Designing a minibinder against a ProQ/FINO family protein

The target is a ProQ/FINO family protein from Enterobacteriaceae, or possibly one domain of it. Its site combines helices and loops, with a hydrophobic patch among polar and charged residues.

Target sequence: KPKPLKVGITDDLIQDIAIRELAFGAGALRAAVASYVQSPRYYRALMAGGARYDLKEQPCGDVTPQEQKEAETRLMVLNDRRKARKPR

Starting binder, 92 residues: SRDAVLARLAAGSDDDPLIANAQLAYAYVYIRLGGLDPDATPRLTAEQDGDRLRLTARYSDGRRVTIDATRSRPPRIFDEDGDEIETNFPPQ

Every structure and binding effect described here is computed, and none is measured. Each candidate is made from the baseline, the best design so far, and compared with it. Substitutions are always in the binder.

Problem. Binder Ala27, in helix 2, rests on target Phe24 and Ala28, and Ile31 on target Leu29, Ala32, Val33 and Tyr36. Is the binder worse after p.Ala27Leu and p.Ile31Leu?

Solution. Yes, it is predicted to bind far worse. No reliable bound arrangement emerges. Crowding at position 27 is plausible, but neither substitution is tested alone.

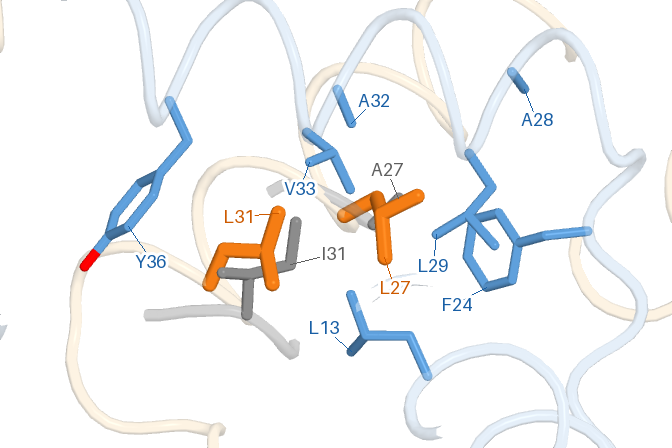
Substitutions p.Ala27Leu and p.Ile31Leu near target Phe24, Ala28 and Tyr36, with old side chains gray, new ones orange and target residues blue. The close-ups each come from a single predicted structure, whose polar contacts are dashed; the discussion ignores those that don't recur across predictions.

Problem. Is p.Ala27Glu, replacing that same methyl group beside target Phe24 and Ala28, likely to hurt the interaction?

Solution. Yes, predicted binding suffers badly. The binder cannot be placed with confidence, perhaps because a longer, charged side chain suits this tight, nonpolar spot poorly.

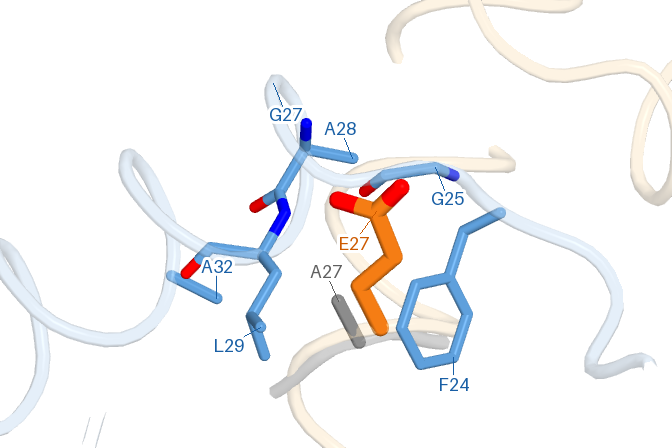
Substitution p.Ala27Glu, laid onto the baseline pose, near target Phe24, Ala28 and Leu29.

Problem. Binder Leu24, in helix 2, touches target Ala31 and Ala32, while loop residue Ala40 grazes target Arg20. Assess whether p.Leu24Phe with p.Ala40Val damages binding.

Solution. It does; modelled binding declines. Binder Phe24 adds contact with target Ser35, and the Val40 backbone hydrogen-bonds to target Arg20. However, binder Asn88 stops packing against that serine, so the ring may displace a useful contact.

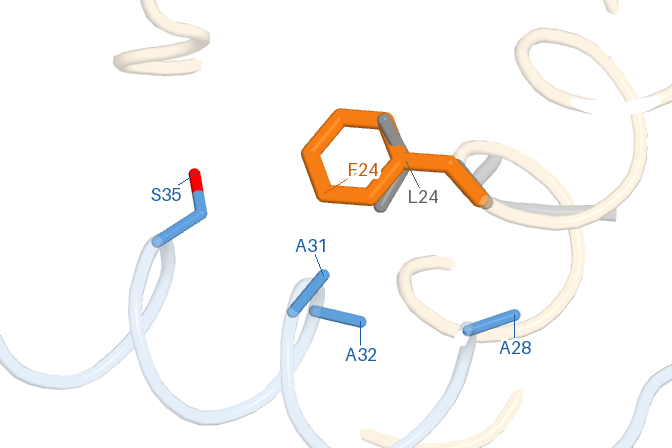
Substitution p.Leu24Phe near target Ala31, Ala32 and Ser35.

Problem. Binder Leu33, in helix 2, has no lasting contact with the target. Is p.Leu33Ile expected to enhance or reduce affinity?

Solution. It is expected to reduce it. Isoleucine makes no lasting contact either, so the contacts leave this unexplained.

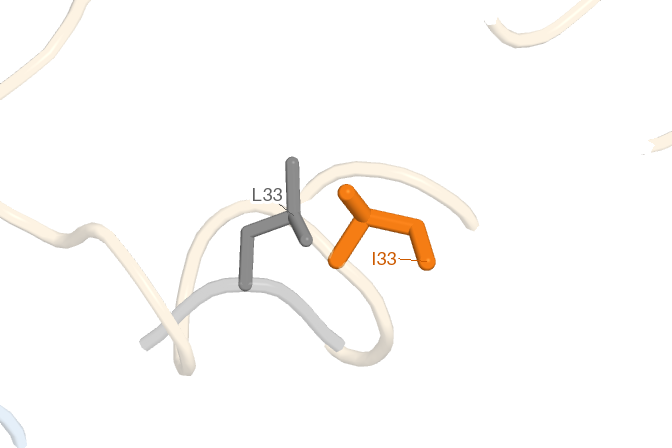
Substitution p.Leu33Ile, with no target residue close enough to draw.

Problem. Binder loop residue Phe89 lies against target Ser35. Determine whether the p.Phe89Pro candidate retains, exceeds or falls short of baseline binding.

Solution. It falls far short in the prediction. Proline hardly reaches target Ser35, and binder Asn88 loses its packing there. Loosening this loop's hold probably outweighs a new backbone hydrogen bond from binder Asp37 to target Arg20.

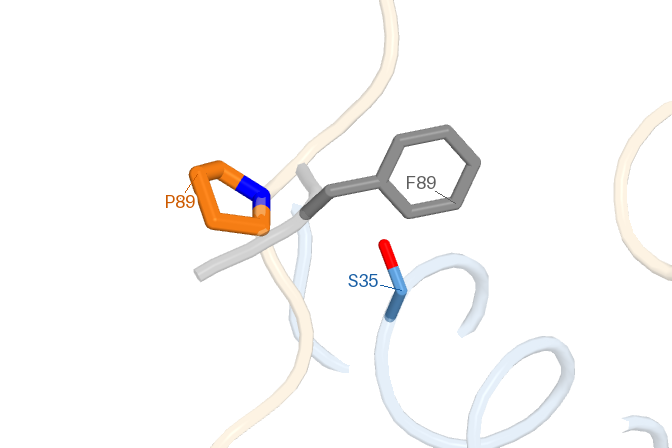
Substitution p.Phe89Pro beside target Ser35.

Problem. Binder Tyr30, in helix 2, nestles among target Leu13, Ile17, Leu22, Phe24 and Leu29 and hydrogen-bonds to Asp16. Binder Ala10, in helix 1, brushes target Leu22 and Ala23, and loop residue Leu36 brushes target Leu55 and Lys56. Are p.Ala10Leu, p.Tyr30Met and p.Leu36Asn together harmful or helpful?

Solution. They are predicted to be very harmful, leaving no dependable pose. Losing the tyrosine is a likely cause, though it is not isolated here.

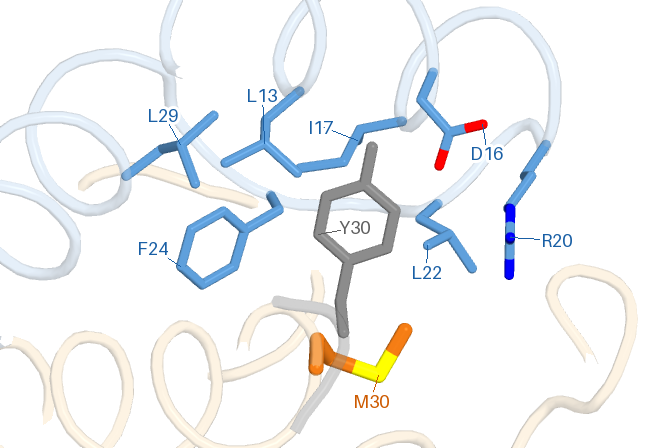
Substitution p.Tyr30Met among target Leu13, Asp16 and Phe24.

Problem. Binder Gln23, in helix 2, touches target Phe24, as does binder Tyr30. Does a candidate with p.Gln23Glu and p.Tyr30Leu bind worse than the baseline?

Solution. Yes, its computed binding is much worse. Binder Leu30 keeps only target Phe24, and neighboring helix residues lose packing. An underfilled pocket may outweigh the gains, which include a hydrogen bond from binder Glu23 to the target Gly25 backbone.

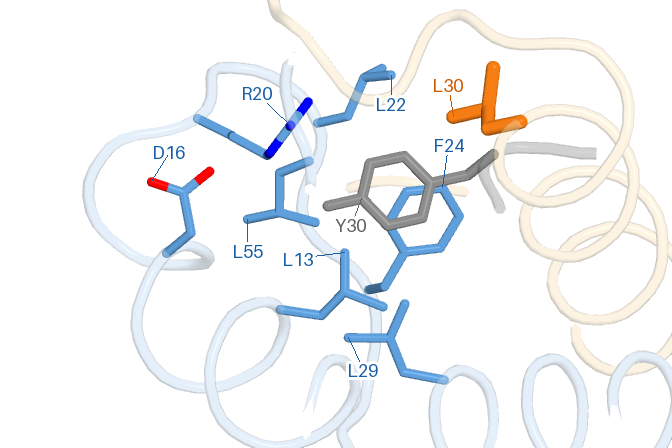
Substitution p.Tyr30Leu near target Leu13, Phe24 and Leu29.

Problem. Binder Ala10 skims target Leu22 and Ala23, while binder Gln23 and Tyr30 both meet target Phe24. Are p.Ala10Tyr, p.Gln23Trp and p.Tyr30Trp likely to hurt the interaction?

Solution. Yes, the predicted harm is large. No trustworthy complex results. These bigger rings may overcrowd the interface, but their effects cannot be separated.

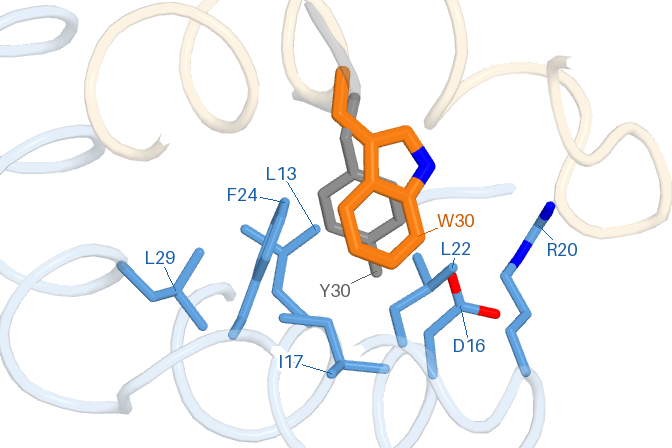
Substitution p.Tyr30Trp among target Asp16, Ile17 and Phe24.

Problem. Binder Tyr26, in helix 2, covers target Ala23 and Phe24. Assess whether p.Tyr26His damages binding.

Solution. It doesn't; predicted binding improves, and this candidate becomes the baseline. Histidine keeps the same partners, and the binder Asp37 backbone gains a hydrogen bond to target Arg20. The smaller ring may let the binder settle more comfortably.

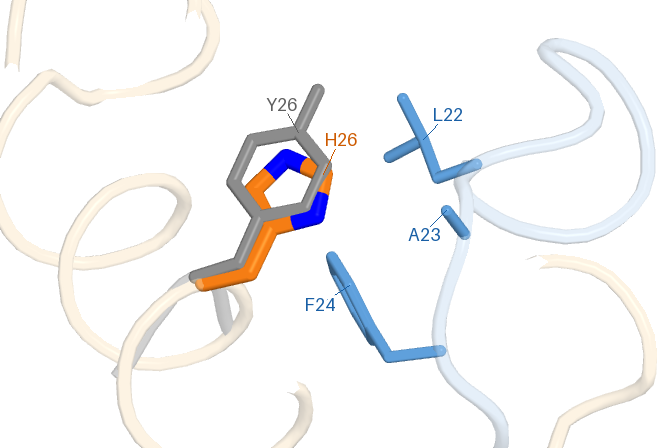
Substitution p.Tyr26His beside target Leu22, Ala23 and Phe24.

Problem. In the binder loop after helix 2, Gly35 grazes target Arg20 and the Asp37 backbone hydrogen-bonds to it. Binder Thr45, in strand 1, has no persistent target contact. Are p.Gly35Pro, p.Asp37Ser and p.Thr45Glu expected to enhance or reduce affinity?

Solution. They are expected to enhance it, and all are carried forward. Binder Pro35 meets target Leu13 and Leu55, and its backbone hydrogen-bonds to target Arg20, against which binder Ala40 now packs. Binder Ser37 and Glu45 make no persistent contact. Proline may steady the loop, but the gain belongs to the set.

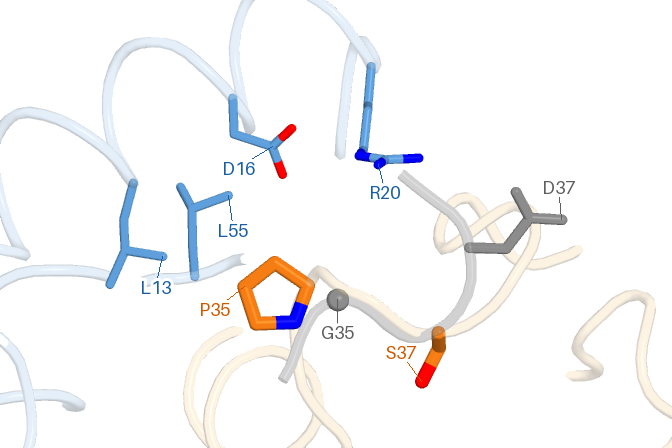
Substitutions p.Gly35Pro and p.Asp37Ser near target Leu13, Arg20 and Leu55.

Problem. Binder Gln23 touches target Phe24, and binder Ala27 touches target Phe24 and Ala28. Determine whether p.Gln23Met with p.Ala27Ile retains, exceeds or falls short of baseline binding.

Solution. Modelled binding falls far short. Binder Met23 keeps its partner and Ile27 adds target Leu29 and Ala32, yet binder His26, Tyr30 and Pro35 each lose packing. Bulk at position 27 may wedge the surfaces apart.

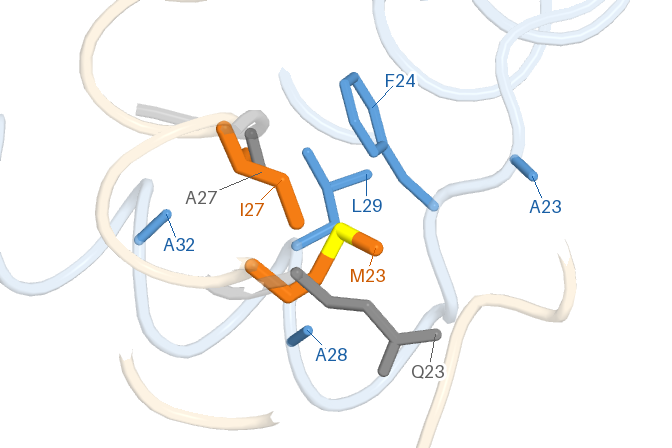
Substitutions p.Gln23Met and p.Ala27Ile near target Phe24, Ala28 and Leu29.

Problem. Is p.Gln23Ile alone, replacing the glutamine against target Phe24, harmful or helpful to the complex?

Solution. It is predicted to be very harmful. Isoleucine still touches target Phe24, but the binder shifts and its Asn88 loses a hydrogen bond to the target Ser35 backbone. The branched, nonpolar side chain may alter how the helix sits.

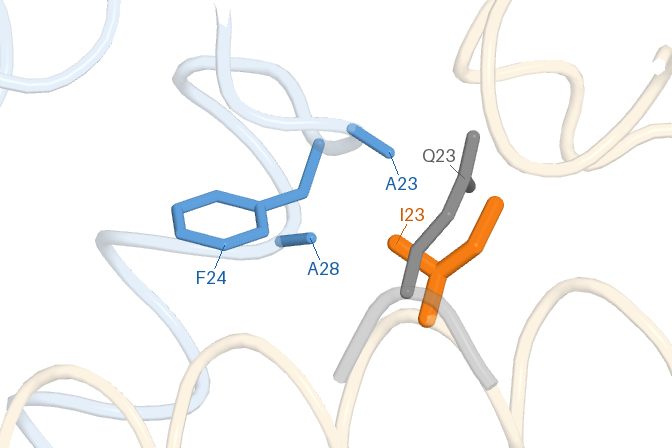
Substitution p.Gln23Ile near target Ala23, Phe24 and Ala28.

Problem. Binder Leu24 contacts target Ala31 and Ala32, binder Pro35 contacts target Leu13, Arg20 and Leu55, and loop residue Asp39 just reaches target Arg20. Is the binder worse after p.Leu24Asp, p.Pro35Glu and p.Asp39Gly?

Solution. Yes, it is predicted to bind worse. Binder Asp24 meets target Ala28 instead, and the Gly39 backbone bonds to target Arg20. Binder Glu35 hydrogen-bonds to target Tyr36 and forms a salt bridge with Arg41, while binder Leu36 leaves target Leu55 and Lys56. The new polar contacts apparently fail to repay the lost packing.

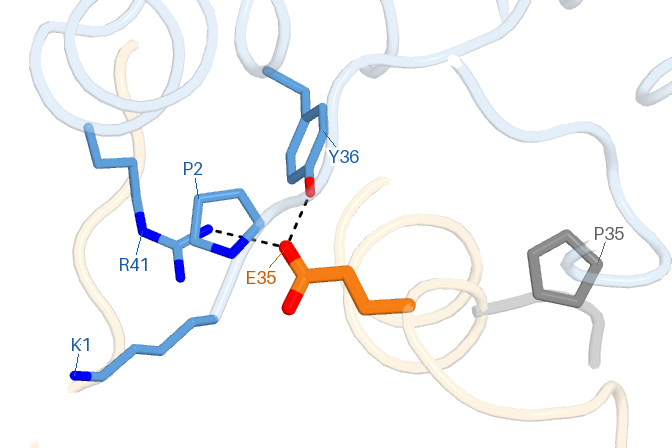
Substitution p.Pro35Glu near target Pro2, Tyr36 and Arg41, with the old binder laid onto the new pose.

Problem. Binder Leu36 now lies along target Leu55, Lys56 and Glu57. Binder loop residue Thr41 touches target Leu22 and hydrogen-bonds to the Arg20 backbone. Are p.Leu36Ala and p.Thr41Val likely to hurt the interaction?

Solution. No, they are predicted to help, and both join the baseline. Binder Ala36 forms a backbone-to-backbone hydrogen bond with target Leu55 and still touches Lys56. Binder Val41 packs against target Arg20 and Leu22, while binder Ala40 loses its packing. The smaller residue at 36 may let the backbones approach, though either substitution could supply the gain.

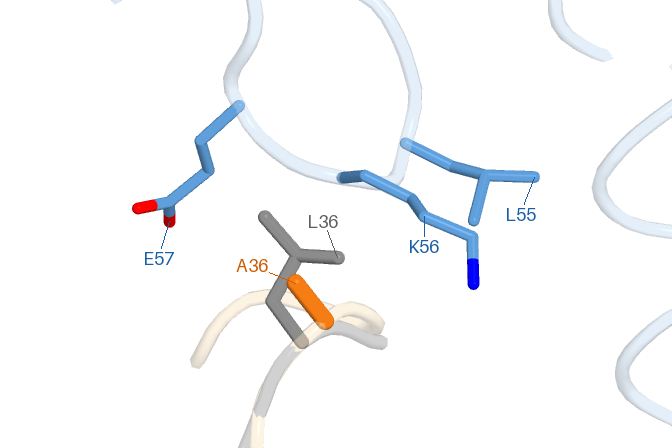
Substitution p.Leu36Ala beside target Leu55, Lys56 and Glu57.

Problem. Binder Ala40 only brushes target Arg20 and Leu22. Assess whether p.Ala40Ser damages binding.

Solution. It doesn't; computed binding is about the same, and the baseline keeps alanine. Serine hydrogen-bonds to target Arg20, perhaps merely replacing a bond to water.

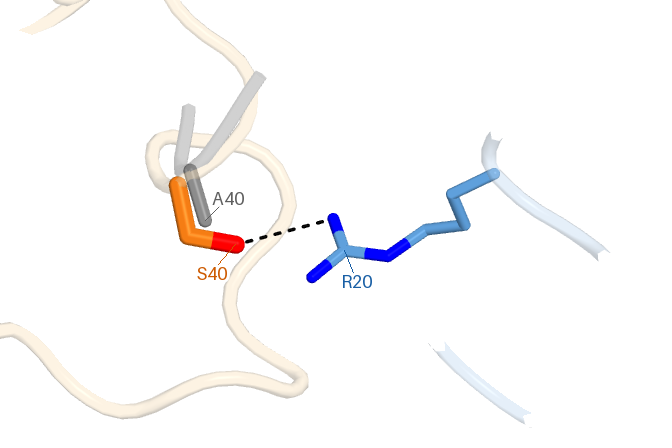
Substitution p.Ala40Ser beside target Arg20.

Problem. Binder Tyr30 fills its hydrophobic pocket and hydrogen-bonds to target Asp16. Is p.Tyr30Phe expected to enhance or reduce affinity?

Solution. It is expected to reduce it. Phenylalanine gains target Arg20 but loses the Asp16 bond and the packing with Leu13 and Leu29, and binder Pro35 leaves target Leu55. The hydroxyl probably helps position the ring.

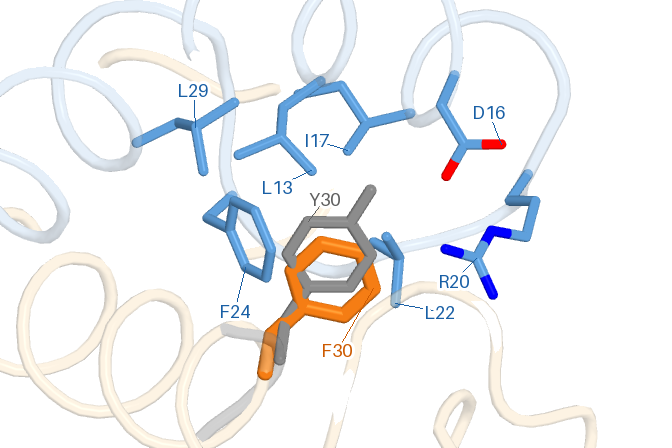
Substitution p.Tyr30Phe among target Leu13, Asp16, Arg20 and Leu29.

Problem. Binder Pro35 rests on target Leu13 and Leu55, with its backbone bonded to target Arg20. Determine whether p.Pro35Ala retains, exceeds or falls short of baseline binding.

Solution. Predicted binding is roughly retained, and proline stays. Alanine loses the packing but keeps the backbone hydrogen bond, suggesting that this bond matters more than the ring.

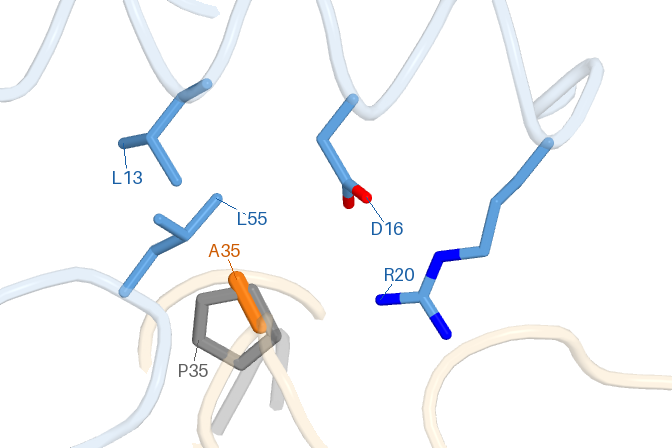
Substitution p.Pro35Ala near target Leu13, Arg20 and Leu55.

The best design overall carries p.Tyr26His, p.Gly35Pro, p.Leu36Ala, p.Asp37Ser, p.Thr41Val and p.Thr45Glu. It is predicted to bind far better than the starting binder, with a confidently modelled interface.

Final sequence: SRDAVLARLAAGSDDDPLIANAQLAHAYVYIRLGPASPDAVPRLEAEQDGDRLRLTARYSDGRRVTIDATRSRPPRIFDEDGDEIETNFPPQ

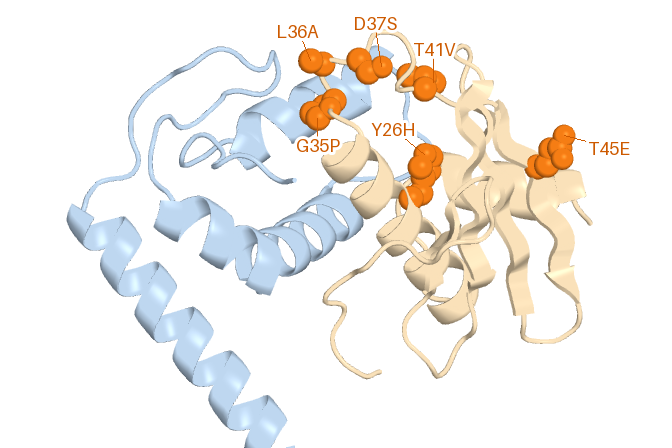
The whole final complex, with the target pale blue, the binder pale orange and side chains that differ from the start as orange spheres.

For this target, the predictions favor an interface carried by binder helix 2. Position 30 prefers tyrosine, with its ring in the hydrophobic pocket and its hydroxyl at target Asp16. Around it, the binder does best with small alanine at 27, glutamine at 23 and histidine rather than tyrosine at 26. Binder Leu24 and Ile31 supply nonpolar packing, although their replacements are tested only in combination.

In the binder loops, the predictions favor backbone hydrogen bonds to target Arg20 and Leu55, with proline or alanine at 35 and the pairing of alanine at 36 with valine at 41. They also favor keeping binder Asn88 and Phe89 against target Ser35. They argue against bulk or charge at 27, isoleucine at 23 or 33, proline at 89, and new contacts bought at the cost of the helix's existing fit.